# Side-chain edits at the interface of a nanobody and an Actinomyces VRR-NUC protein

The target is a VRR-NUC domain-containing protein from Actinomyces, possibly a single domain of it: MNEAAFQSQVVDLAKWCGWKVFHWPDSRRVTQPGWPDLVFVRAPEFFCAELKTNTGRLSKDQVQVLSELQDSGIEVHVWRPKDLHAITARLRH

The starting binder is a nanobody (VHH) of 112 residues: EVQLVESGGGLVQAGGSLRLSCVASGINISDHLLAWYRQPPGNERDWVATIRRGRTQYADSVKGRFTVSRDNAKNTLYLQMNSLEPEDTATYYCWDLHYEIWGQGTLVTVSS

This is the structural model for those sequences.
Amino acid sequence: MNEAAFQSQVVDLAKWCGWKVFHWPDSRRVTQPGWPDLVFVRAPEFFCAELKTNTGRLSKDQVQVLSELQDSGIEVHVWRPKDLHAITARLRH
Amino acid sequence: EVQLVESGGGLVQAGGSLRLSCVASGINISDHLLAWYRQPPGNERDWVATIRRGRTQYADSVKGRFTVSRDNAKNTLYLQMNSLEPEDTATYYCWDLHYEIWGQGTLVTVSS
């Protein structure tokens, strides 16, 4: 499954579970590399997720940004198609 | 050889406590983002807790009962599990974001 198809599946599932989902369709307009692909809001919950293919690796910038988001008290995840059960469980919670 | 090795799992009665350890070798984990996951029997892994330095996040199902911590001198990540319920039965894994590696897991069984 390619990353775009995976993202659509995750976004649809999140909407079914009552989340607002934000994504950045044009990464060329960001001032810093490494920001996570998706942000999920369902008050009082807020978290970020980086999406990858099953074989894709995190860049150094992605690792740094996720780490700094965690330092700032933000829940972060790295999600792959193989993680669909864990994704569903987190979103339904 | 970069490894994460979990230990401390076992059989415990509901309401009981266990402390899991995850010892890292071949890497220094002091500045790493680390997490605990668990895999209930017949299911896939679920997120439990995340820690970096002094900041922690918990899944709602374990919040208030579990505490993640670390000892940098021992290069070790811990999970203190209190008020255990049968639903906490799972194989528990530690994970390092920076190396994208998993431990082999340690089994926790909570009997009613």

The site comprises a target helix running through V63, L66, S67, Q70 and D71, a strand from V76 to V78, a later helix bearing H85 and R90, and loop residues including R57, L58, E75 and R80. The nanobody meets it mainly with CDR2, CDR3 and part of its framework. Residues are numbered sequentially along each chain, without an antibody numbering scheme.

All structures and binding outcomes here are computed predictions, and none has been measured experimentally. Each design is built from and compared with the best one so far, called the template. Edits are always to the binder.

## Y99E

Replacing Y99 in CDR3 with glutamate is predicted to improve binding. Neither the aromatic ring nor the carboxylate keeps a steady contact with the target, so the contacts do not explain the gain. Y99E enters the template.

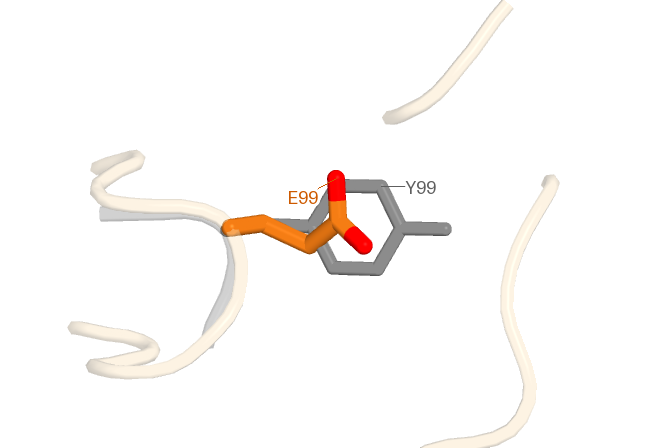
Y99E is shown with no target residue near enough to draw; in the close-ups the old side chain is gray, the new one orange and target residues blue. Each close-up shows one of several predicted models, with close polar atoms joined by dashes; the discussion ignores those that don't recur across predictions.

## R53T and E100N

With R53T in CDR2 and E100N in CDR3, computed binding drops sharply. In the template, binder R53 forms a salt bridge with target D71, while binder E100 forms one with target R80 and lies against target L58, hydrogen bonding to its backbone. The variant cannot be placed reliably. Both replacements are neutral, so lost charge pairing is a plausible cause, though the blame cannot be divided. Neither edit is kept.

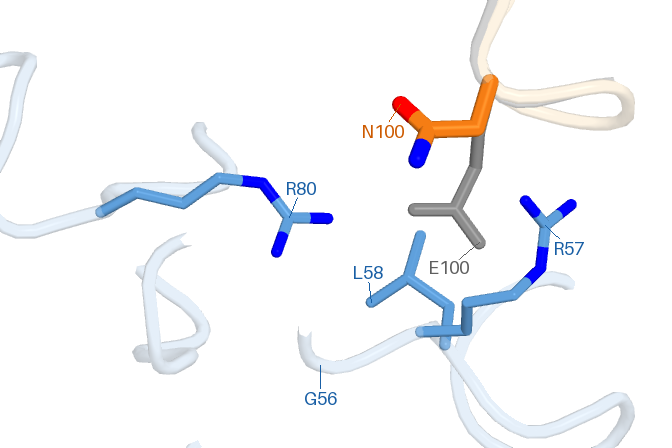
E100N, with the variant laid onto the earlier pose, is shown with target G56, R57, L58 and R80.

## Q57N

The CDR2 edit Q57N is predicted to be helpful. The glutamine donates a hydrogen bond to the backbone of target G73. Asparagine, one methylene shorter, bonds to target Q70 instead and remains against target E75. The shorter reach may hold the amide in a better position at the end of the helix. N57 is carried forward.

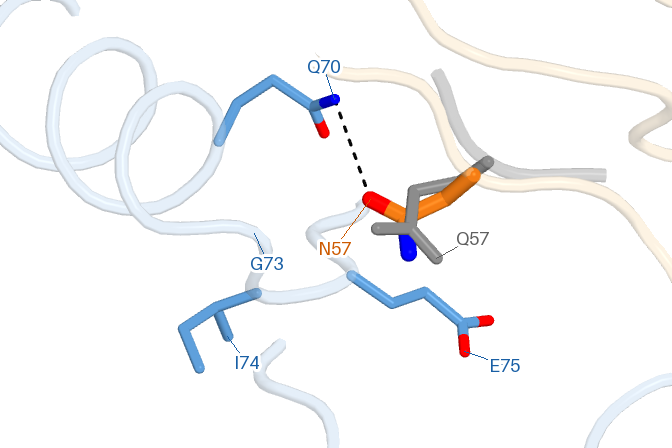
Q57N is shown with target Q70, G73, I74 and E75.

## E100M

E100M is strongly disfavored by the calculation. The binder's glutamate rests against target R57 and L58, hydrogen bonds to the L58 backbone and pairs with R80. Methionine offers a comparably long chain without the carboxylate, and no dependable binding geometry emerges. Because this edit is made alone, it suggests that nonpolar contact cannot replace the polar interactions here. The template retains E100.

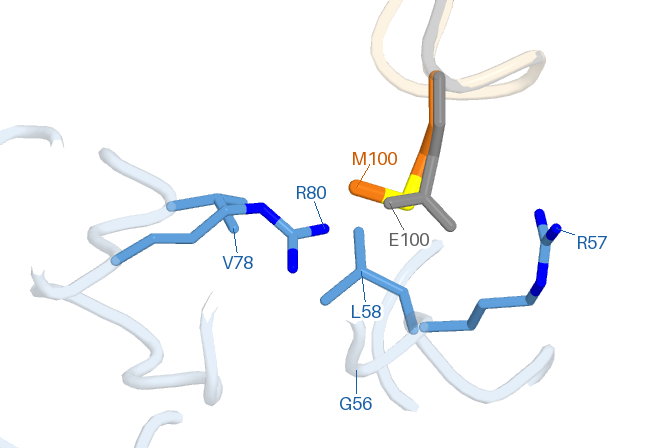
E100M is shown with target G56, R57, L58, V78 and R80.

## D31S and N57Q

Combining D31S in CDR1 with the reversion N57Q has a large negative predicted effect. Binder residue 57 gives up its hydrogen bond to target Q70 and returns to the G73 backbone, while residue 31 makes no lasting target contact in either form. The loss exceeds the earlier gain from Q57N, so D31S may contribute in a way the contacts do not reveal. Both edits are discarded.

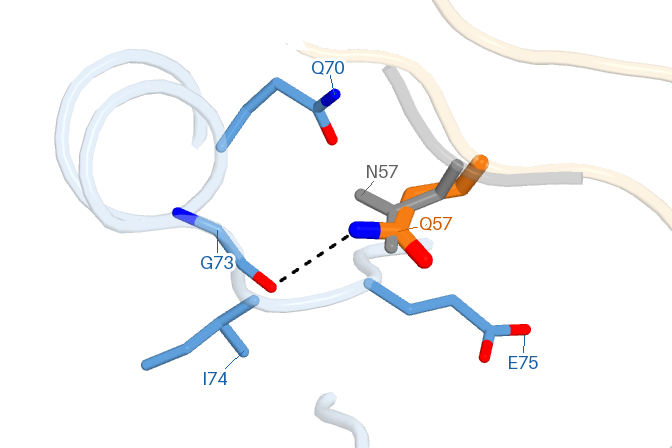
N57Q is shown with target Q70, G73, I74 and E75.

## R55T

With R55T in CDR2, the nanobody is predicted to bind better. Threonine preserves the arginine's interactions: a hydrogen bond from the binder backbone to target Q70, another to the backbone of target D71, and close contact with D71. The contacts therefore leave the gain unexplained, although a compact residue may do the same work with less flexibility to lose. T55 joins the template.

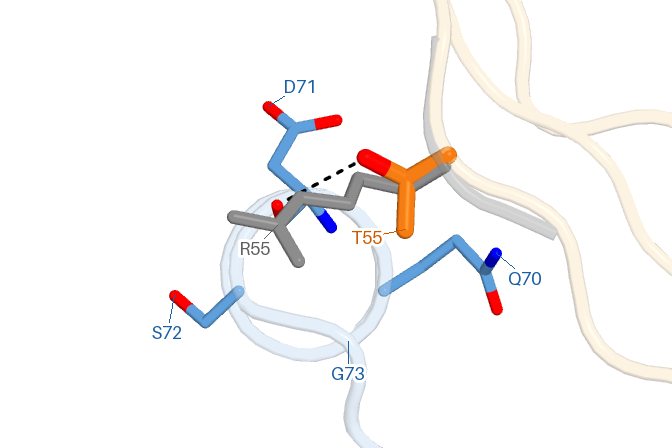
R55T is shown with target Q70, D71, S72 and G73.

## N57D

N57D sends computed binding steeply down. The binder's asparagine hydrogen bonds to target Q70 and the I74 backbone, and sits against E75. Aspartate has nearly the same shape, but loses these bonds and puts a negative charge near target E75. Repulsion and the missing amide donor probably both matter. The template is unchanged.

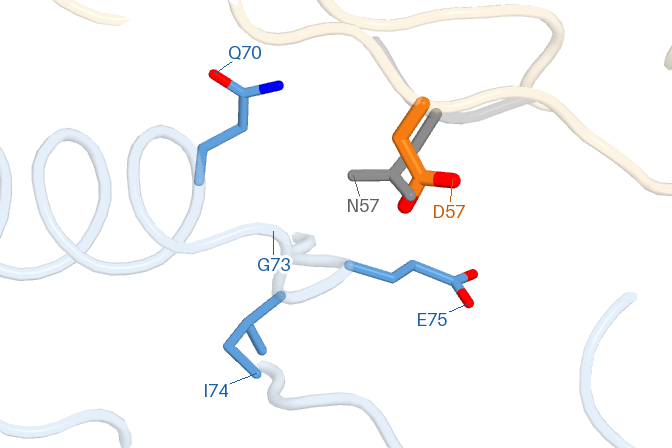
N57D is shown with target Q70, G73, I74 and E75.

## T50K and R53L

The CDR2 pair T50K and R53L is predicted to bind much worse. Binder T50 lies against target Q70, whereas the lysine hydrogen bonds to S67 and Q70 and forms a salt bridge with D71. Binder L53 loses the arginine's bridge to D71 and finds no steady partner. The nanobody also adopts a different pose, so the new polar contacts belong to another arrangement and need not signal a better fit. Neither edit can be singled out, and both are dropped.

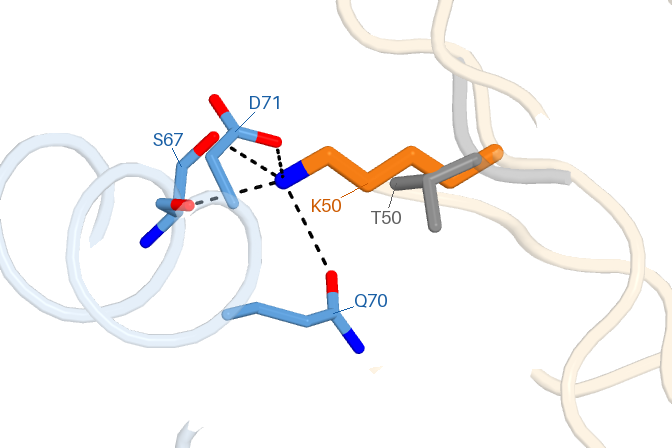
T50K, with the old binder laid onto the new pose, is shown with target S67, Q70 and D71.

## L97V

Shortening L97 in CDR3 to valine is predicted to be harmful. Leucine nestles against target L58 and L66, but valine only grazes L58, V63 and V78. Binder H98 also loses its hydrogen bond to target S67, and a new contact between binder L33 and target L66 does not appear to compensate. Valine seems too short for this hydrophobic patch, and the edit is set aside.

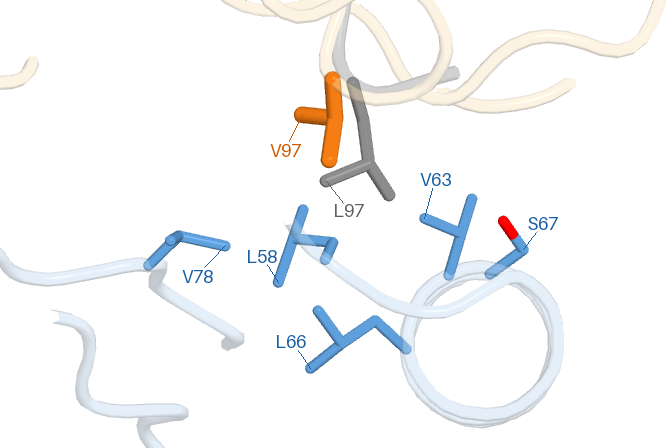
L97V is shown with target L58, V63, L66, S67 and V78.

## I51G and H98Y

I51G in CDR2 and H98Y in CDR3 together leave computed binding about the same. Residue 51 has only marginal contact with target Q70 either way. Tyrosine, like histidine, offers a ring to target V63 and a hydrogen bond to S67. Nearby, binder T50 loses contact with Q70, R53 settles against D71, and T55 trades its bond to the D71 backbone for bonds to Q70. These exchanges may balance out. The template stays as it is.

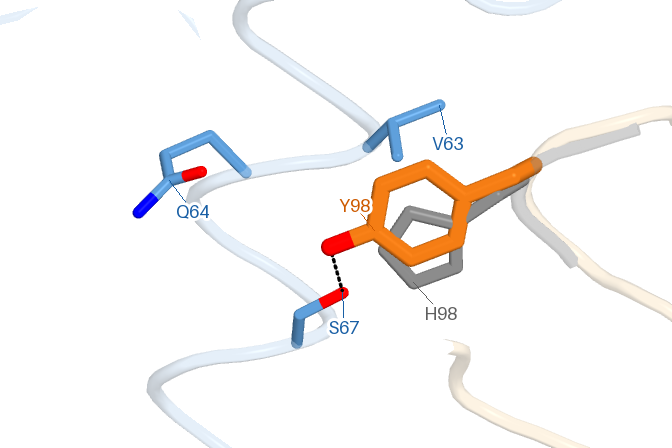
H98Y is shown with target V63, Q64 and S67.

## I51L and R52I

The calculation heavily disfavors the adjacent CDR2 edits I51L and R52I. Binder I51 scarcely reaches target Q70, but R52 lies along target S67 and D71, hydrogen bonding to the S67 backbone and forming a salt bridge with D71. The variant's placement is uncertain. Isoleucine can make neither polar interaction, so R52I is the likelier cause, although it is not isolated. Neither edit is retained.

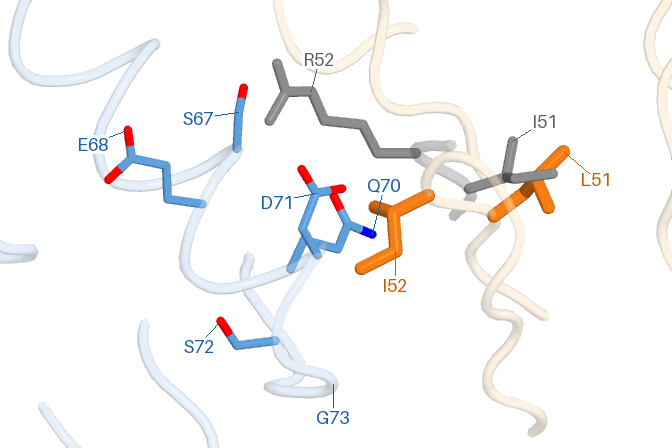
R52I and I51L are shown with target S67, E68, Q70, D71, S72 and G73.

## I51S and L97M

The predicted effect of I51S in CDR2 with L97M in CDR3 is positive. Serine remains at the fringe of target Q70. Methionine keeps leucine's contacts with target L58 and L66 and extends to V63 and V78. Binder W47 also gains contact with target R90, and binder E100 with target R57. Fuller coverage of the hydrophobic patch would fit both this gain and the loss with valine, but I51S may share the credit. Both edits pass into the template.

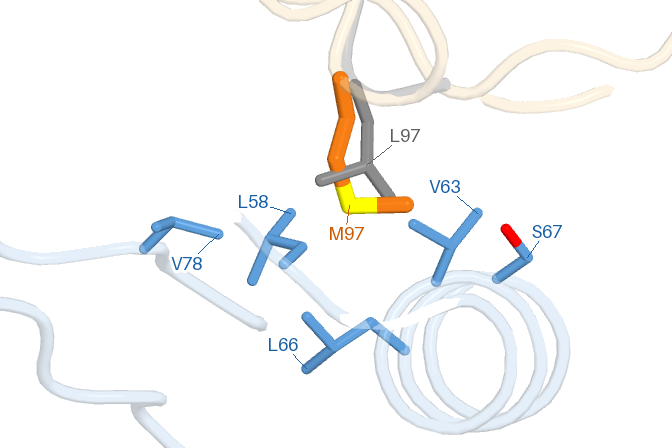
L97M is shown with target L58, V63, L66, S67 and V78.

## R52E

Reversing the charge with R52E is predicted to be very harmful. The binder's arginine lies against target S67 and D71 and pairs with the D71 carboxylate. With glutamate, the model finds no trustworthy pose. An acid would be expected to repel D71, and this single edit supports the inference that the earlier loss with R52I also involved the salt bridge. R52 stays.

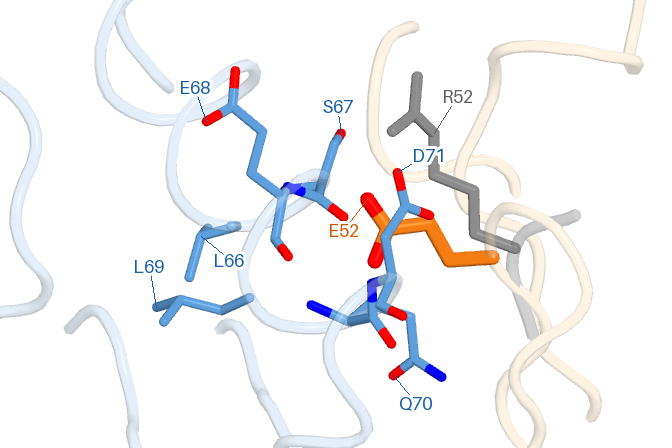
R52E, with the variant laid onto the earlier pose, is shown with target L66, S67, E68, L69, Q70 and D71.

## T55V

T55V is predicted to be harmless, with no clear gain. Valine replaces the threonine hydroxyl with a methyl group, yet keeps both the contact with target D71 and the hydrogen bond from the binder backbone to Q70. The hydroxyl thus appears dispensable, and compact shape may matter more. The template keeps threonine.

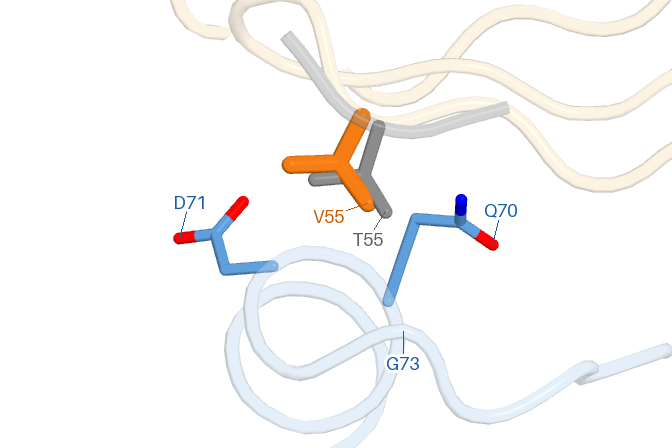
T55V is shown with target Q70, D71 and G73.

## W95F

Computed binding goes down with W95F in CDR3. Tryptophan reaches target V78, whereas the smaller phenyl ring makes no steady contact. Binder M97 also loses target L58 and V63, and binder T50 loses Q70, although binder L33 gains L66. The indole may support its neighbours as well as making its own contact. The edit is not kept.

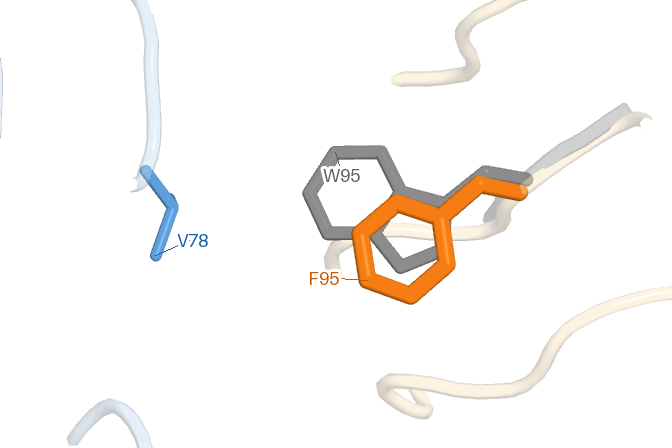
W95F is shown with target V78.

## W95I

The W95I variant is predicted to bind worse. Isoleucine also fails to keep the contact with target V78. Binder M97 loses target L58 and picks up H77, while binder T50 and the T55 backbone both lose their hold on Q70. Since aromatic and aliphatic replacements both fall short, tryptophan's size is probably what counts. W95 remains.

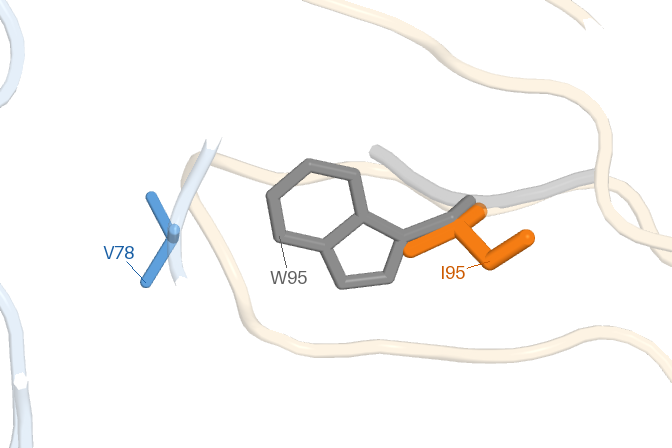
W95I is shown with target V78.

## T56V

The predicted effect of T56V in CDR2 is neutral. Both residues only brush target Q70, so the hydroxyl seems to contribute little. Binder W47 loses contact with target R90 without an evident computed cost. The edit is not carried forward.

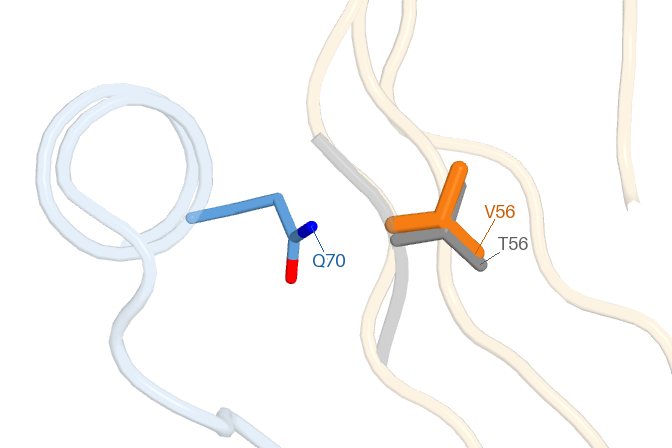
T56V is shown with target Q70.

## The resulting design

The best design carries I51S, R55T, Q57N, L97M and Y99E. It is predicted to bind far better than the starting nanobody, and its interface is modelled with confidence.

Its sequence is: EVQLVESGGGLVQAGGSLRLSCVASGINISDHLLAWYRQPPGNERDWVATSRRGTTNYADSVKGRFTVSRDNAKNTLYLQMNSLEPEDTATYYCWDMHEEIWGQGTLVTVSS

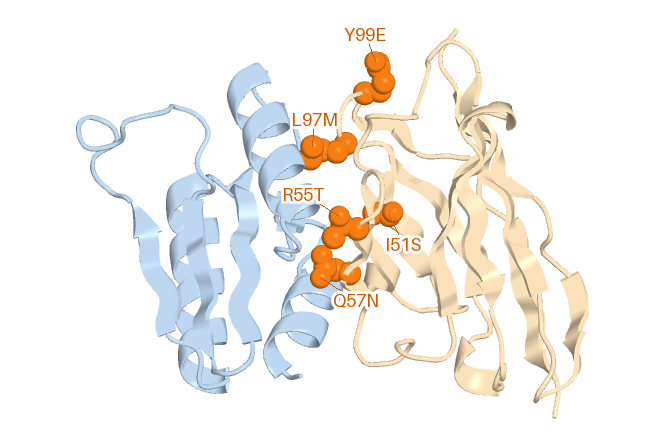
The final complex is shown with the target pale blue, the binder pale orange and the side chains that differ from the start as orange spheres.

## What the target wants from a binder

The predictions favor complementary charges on either side of a hydrophobic patch. Binder R52 pairs with target D71, and binder E100 with target R57 and R80 while hydrogen bonding to the L58 backbone. Binder R53 also pairs with D71 and is best retained, although it is never edited alone.

The patch formed by target L58, V63, L66 and V78 appears to suit a long nonpolar residue at binder position 97, such as methionine, supported by tryptophan at 95. A ring capable of hydrogen bonding at 98 serves target V63 and S67. Near target Q70, the calculation favors a short neutral amide at binder position 57 and a compact residue at 55. Glutamate is preferred to tyrosine at 99 for reasons the contacts do not show, and positions 51 and 56 appear more permissive. Binder framework residues E44, D46, W47 and D60 extend the interface across target E75, H77, H85, R90 and H93, but their preferences are untested.

The predictions argue against removing or reversing the charges at binder positions 52 and 100, placing an acid at 57 beside target E75, or shrinking the hydrophobic side chains at 95 and 97.